Engineer: The target is flavodoxin from Actinomycetes: MTVLVGFATMHGSTWGVAERIASRLRERGLGAEVRSFDDVTDAAGYDAFVLGSAVANMAWLAGAAGFVLRNAGVLTERPVWLFSVGSKDALSGPIGHLMKARYPQPKQVPAFQEEIRPCDCRIFTGVIDPAHYPFLSRLVMKVLGVRYGDYRDWDKIDAWAEWIAGSLAPLLADQT

The starting minibinder is: MKERIIKKFEELLKKPEYKDPKYREAAEKFLKAFKESDIDGSDLKALVALILKLGVDPDILVDFFYTITEAIFEQ

Backbone model:
Amino acid sequence: MTVLVGFATMHGSTWGVAERIASRLRERGLGAEVRSFDDVTDAAGYDAFVLGSAVANMAWLAGAAGFVLRNAGVLTERPVWLFSVGSKDALSGPIGHLMKARYPQPKQVPAFQEEIRPCDCRIFTGVIDPAHYPFLSRLVMKVLGVRYGDYRDWDKIDAWAEWIAGSLAPLLADQT
Amino acid sequence: MKERIIKKFEELLKKPEYKDPKYREAAEKFLKAFKESDIDGSDLKALVALILKLGVDPDILVDFFYTITEAIFEQ
Repeated sequence: MTVLVGFATMHGSTWGVAERIASRLRERGLGAEVRSFDDVTDAAGYDAFVLGSAVANMAWLAGAAGFVLRNAGVLTERPVWLFSVGSKDALSGPIGHLMKARYPQPKQVPAFQEEIRPCDCRIFTGVIDPAHYPFLSRLVMKVLGVRYGDYRDWDKIDAWAEWIAGSLAPLLADQT
Repeated sequence: MKERIIKKFEELLKKPEYKDPKYREAAEKFLKAFKESDIDGSDLKALVALILKLGVDPDILVDFFYTITEAIFEQ
């Protein structure tokens, strides 16, 4: 069984999440391949999919969204998990807490849920680095109480990868 | 920046939720106050204060904060 762990990233933290998920799947005997969406030549070559994107301005990156839409025919017929890497857990203070309590799904994800019916969708928080933002954006982040740091919760990510592996185990047994 | 924020709120007014007078009137009140002000969109403390003074319910308030964030982060 070959699992595509596909990603789109701006600064690398989503790639790190994808690599960690793939490592956990490989430990459970699955053939996990980590690919940037730009490097995937044939989605039909994979038996299952774990697809994720960095969230920029409340949306999946265009390359990631385009991949899902172009390959919807394949994805609707096979097991798919979706993950988003955003900023939810970095929100703090009075305004940030209000926004965190109402943190939306990325704009495209409801349509993906309806069209390809993934097994699960998950939101993780990534790395929030001030070097990645221009001055005006950093002022917004300060007012919203965004705290810089690495918010990747590896225990949650690992637990999710174990769930994925457990869900795929019956299919792997059928192949043997 | 001010023009970009105005454009984003004009787009917000076109969403189905903003057919409700409560939502529509809140967004129109913001736009009128913002357009008439000297607030330049980059003066974020003043912009936040303007929104909070509207006294709208939390769901509308969050819509406005996300809308401003979208406008600022768009480039």

Analyst: All structures and effects on binding here are computed predictions, not measurements.

Engineer: What does E70Q do to the binder?

Analyst: It is predicted to impair binding. E70, on binder helix 4, packs against the target's M58 and forms a salt bridge with its K107. With glutamine, no reliable pose emerges. The side chains are similar in size, so the missing charge is the likely cause.

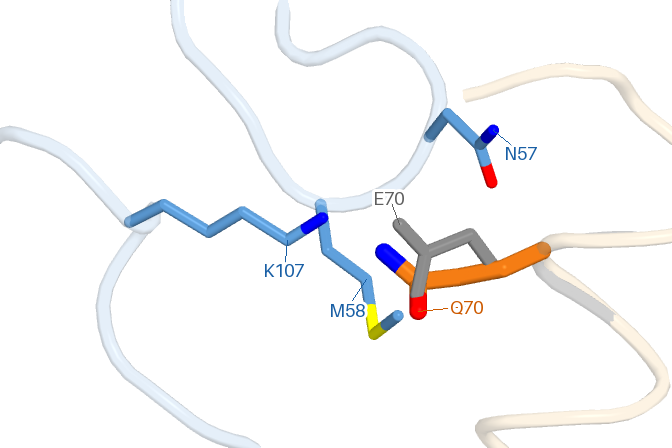
E70Q overlaid on the earlier pose near target N57, M58 and K107, with the old side chain gray, the new one orange and target residues blue. In every panel, a dashed line is a polar contact in that particular model; the discussion ignores those that don't recur across predictions.

Engineer: And L44E+E74K?

Analyst: This variant is predicted to bind worse. L44, on helix 3, rests against target L139, V140 and V143, while loop residue E74 only grazes target N57. The variant's placement is uncertain. A charge on that hydrophobic patch is probably costly, though the mutations aren't separated.

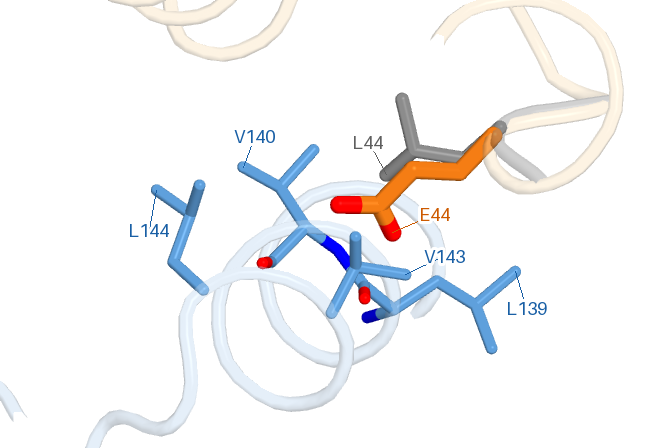
L44E overlaid on the earlier pose beside target L139, V140, V143 and L144.

Engineer: What about M1L+Y66F?

Analyst: Predicted binding is essentially unchanged. Either residue at binder position 1 just brushes target L136. On helix 4, F66 loses tyrosine's hydrogen bond to the target's M99 backbone, but keeps its packing with M58, M99 and P104 and adds Y103. The ring seems more important than the hydroxyl. The starting design remains the baseline.

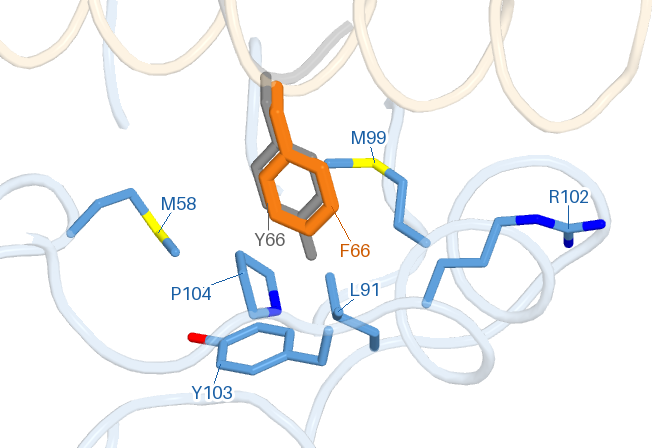
Y66F among target M58, L91, M99, R102, Y103 and P104.

Engineer: How does F65L fare?

Analyst: It is predicted to bind about as well as the baseline. F65, on helix 4, contacts target I95 and M99; leucine reaches only M99. A smaller hydrophobic side chain appears sufficient in this design, but isn't adopted.

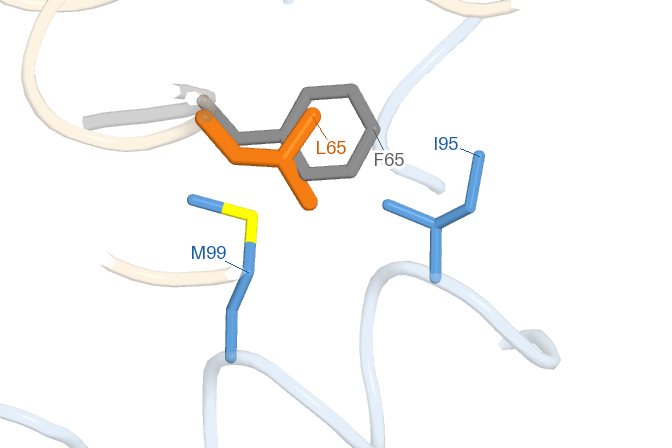
F65L beside target I95 and M99.

Engineer: What happens with S42T+I68F?

Analyst: The pair is predicted to improve binding and becomes the baseline. T42, in a loop, keeps serine's contact with target L136. On helix 4, I68 has no consistent contact, whereas F68 reaches target V140. Binder L44 also trades V143 for L136. Fuller coverage of this hydrophobic helix may help, but neither mutation can be credited alone.

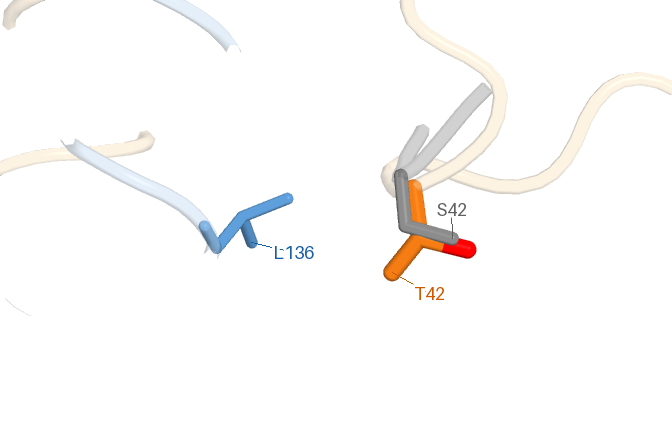
S42T next to target L136.

Engineer: And F65Y on that baseline?

Analyst: It is predicted to impair binding severely. Phenylalanine lies against target I95 and M99, but tyrosine leaves the binder without a dependable pose. The only addition is a hydroxyl, which may be buried among nonpolar side chains without a hydrogen-bond partner.

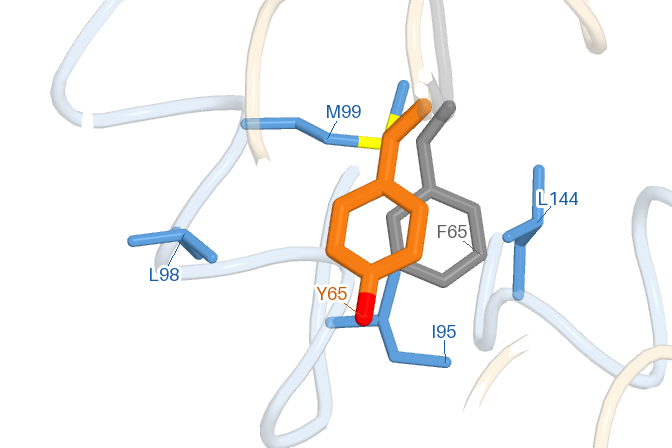
F65Y near target I95, L98, M99 and L144.

Engineer: What comes of L44S+E70I?

Analyst: The variant is predicted to bind much worse. In the baseline, L44 covers target L136, L139 and V140, while E70 contacts M58, pairs with K107 and makes a backbone hydrogen bond with N57. The variant has no trustworthy placement. Serine offers little hydrophobic surface and isoleucine no charge, so either could be responsible.

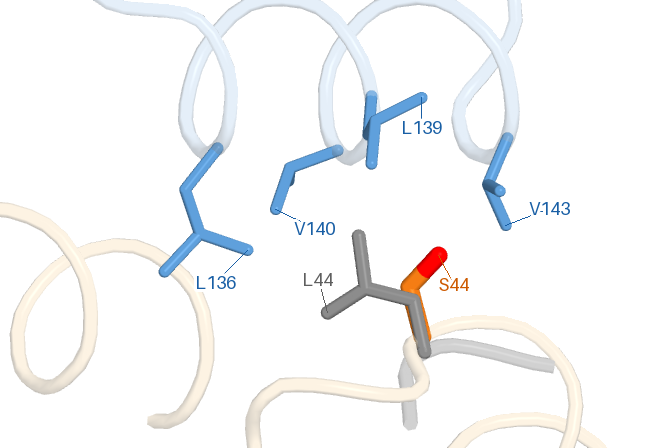
L44S overlaid on the earlier pose near target L136, L139, V140 and V143.

Engineer: What does L44I do?

Analyst: This mutation is predicted to improve binding greatly, and it is carried forward. Isoleucine keeps target L136, L139 and V140 and adds V143. Binder F68 also gains target L144, and E70 now packs against N57. Isoleucine branches closer to the backbone than leucine, a shape that apparently fits this patch better.

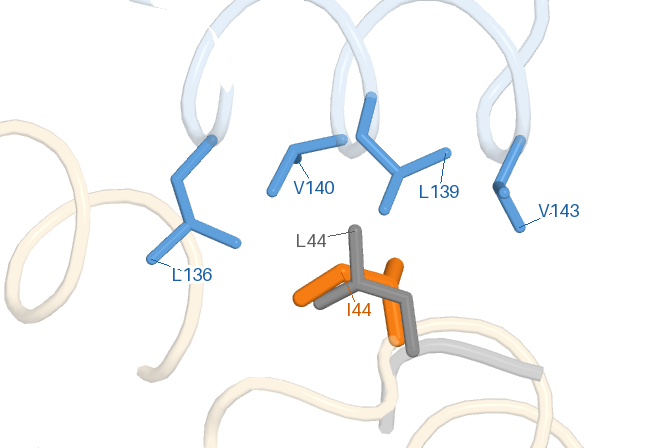
L44I against target L136, L139, V140 and V143.

Engineer: How about E70F+I72A?

Analyst: Together they are predicted to impair binding sharply. F70 retains target M58 but loses the K107 salt bridge and the N57 contacts. On the same helix, I72 touches target L136 and V140, while alanine keeps only V140. Binder M1 picks up L136, but F68 loses L144. Lost charge and thinner packing could both contribute.

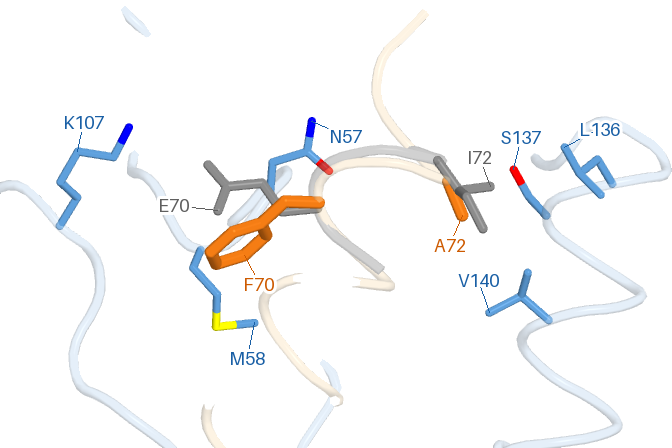
E70F+I72A with target N57, M58, K107, L136, S137 and V140.

Engineer: And F73N?

Analyst: It is predicted to bind far worse. F73, on helix 4, nestles among target Y133, S137, V140 and M141. Asparagine replaces all that packing with a hydrogen bond to S137, which seems poor compensation for a large nonpolar surface.

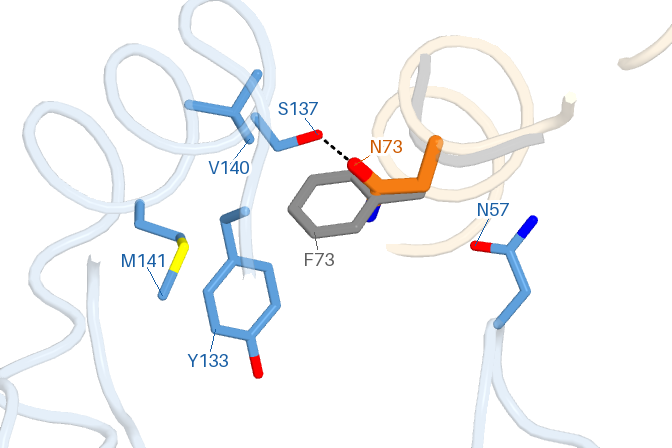
F73N among target N57, Y133, S137, V140 and M141.

Engineer: What of F65Y+F73W?

Analyst: That combination is predicted to impair binding heavily. Y65 keeps target I95 and M99 but loses L144, which F65 reaches in this baseline. W73 keeps S137, V140 and M141 and exchanges Y133 for N57. Binder F68 also loses V140, and E70 loses M58. Since F65Y alone fares badly on an earlier baseline, tryptophan's share is unclear.

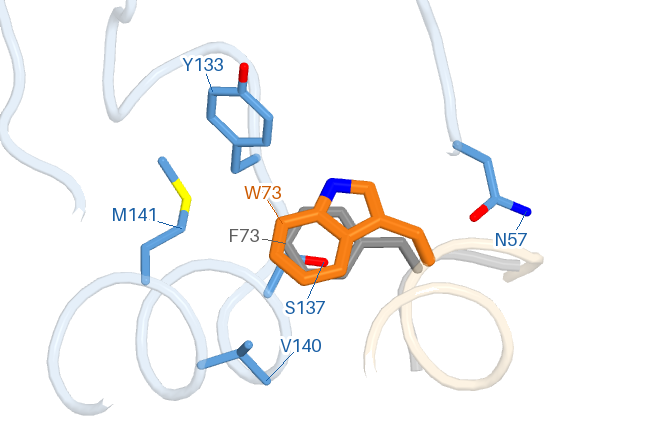
F73W with target N57, Y133, S137, V140 and M141.

Engineer: What is the effect of D59Y?

Analyst: The variant is predicted to bind much worse. D59, on helix 4, forms a salt bridge with target R102. Tyrosine still lies against the arginine but is uncharged, suggesting that packing cannot replace the ion pair.

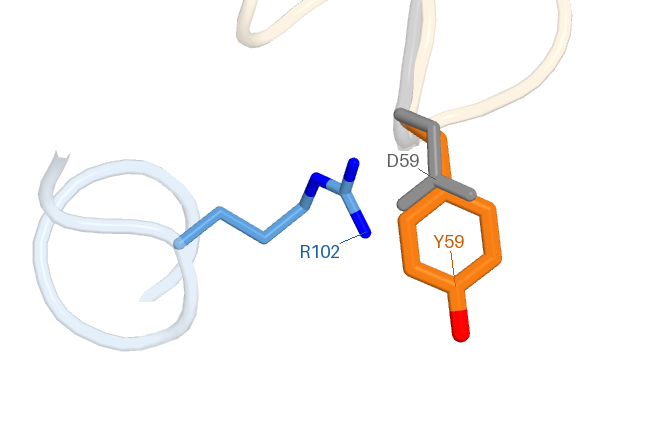
D59Y beside target R102.

Engineer: And L47V+V62A?

Analyst: This one is predicted to bind better and becomes the baseline. Position 47, on helix 3, has no lasting target contact either way. On helix 4, V62 touches target L98, M99 and R102, while alanine keeps only R102. Binder F68 loses V140 and L144 as well. These contacts don't explain the gain, and neither mutation is isolated.

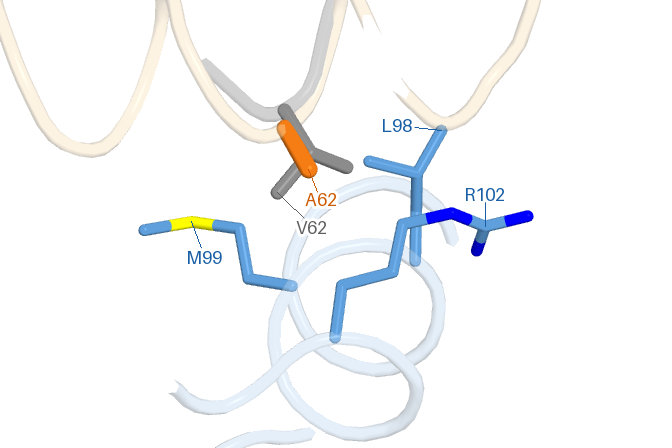
V62A near target L98, M99 and R102.

Engineer: What about F73M?

Analyst: Predicted binding stays about level, so the baseline keeps F73. Methionine holds target S137 and M141 but gives up Y133 and V140, while binder F68 regains V140. Given the asparagine result, this position seems to need hydrophobic bulk, though not necessarily a ring.

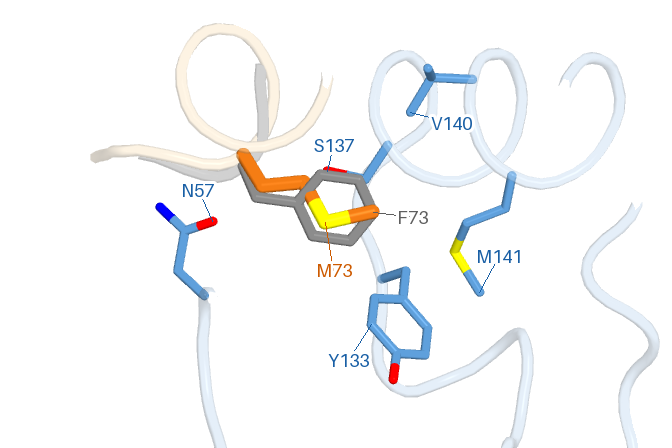
F73M among target N57, Y133, S137, V140 and M141.

Engineer: How does L52M+I72L do?

Analyst: It is predicted to impair binding substantially. L52, on helix 3, skims target I95, while methionine makes no regular contact. L72 keeps target V140 but loses L136, as A72 does. Elsewhere, binder F65 gains L98, T69 gains L144, and E70 stops packing against N57. Isoleucine's shape may matter at 72, but both replacements come with another mutation.

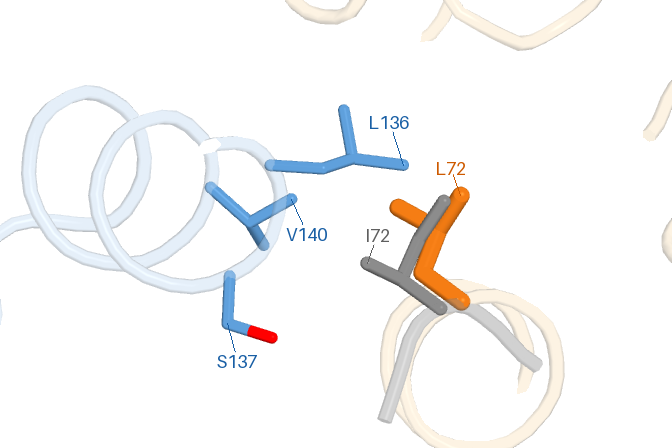
I72L beside target L136, S137 and V140.

Engineer: And F65L+E74M?

Analyst: The pair is predicted to bind worse. L65 keeps target M99 but loses I95 and L144, while M74, like glutamate, scarcely reaches N57. F65L alone is neutral in the starting design, where F65 has no L144 contact to lose. That difference might explain the drop, or E74M might.

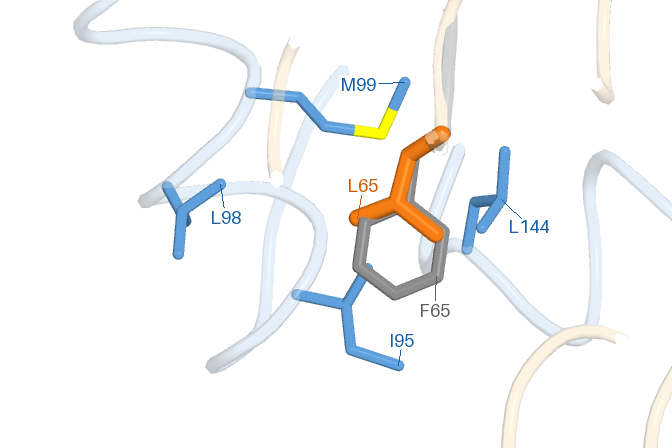
F65L with target I95, L98, M99 and L144.

Engineer: Which design comes out best overall?

Analyst: The one carrying S42T+L44I+L47V+V62A+I68F. It is predicted to bind far better than the starting design, with a confidently modelled interface.

Its sequence is: MKERIIKKFEELLKKPEYKDPKYREAAEKFLKAFKESDIDGTDIKAVVALILKLGVDPDILADFFYTFTEAIFEQ

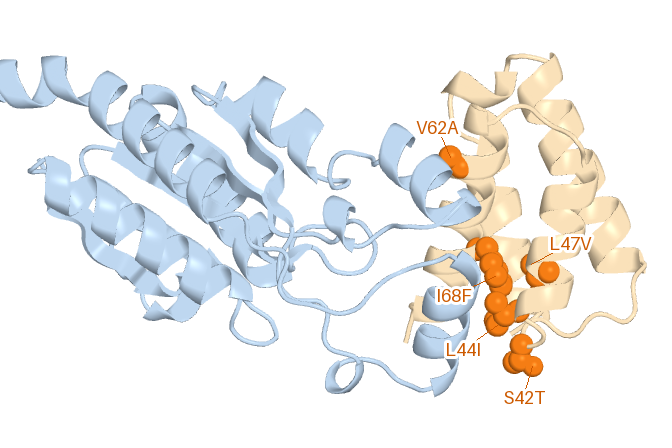
The final complex, with the target pale blue, the binder pale orange and side chains that differ from the start as orange spheres.

Engineer: What does this target want from a binder?

Analyst: The predictions favor hydrophobic packing supported by salt bridges. Along the target helix from L136 to L144, they favor isoleucine at binder position 44 and a large nonpolar residue, phenylalanine or methionine, at 73. They also lean, less certainly, toward keeping I72. Binder F65 suits target I95, M99 and L144, and either tyrosine or phenylalanine at 66 appears to serve against M58, M99 and P104. The acidic D59 and E70 complement target R102 and K107.

T42, V47, A62 and F68 are favored only as parts of their mutation pairs. The predictions argue for avoiding a hydroxyl on the ring at 65, a small polar residue at 73, loss of either acidic side chain, and probably polar or charged residues at 44.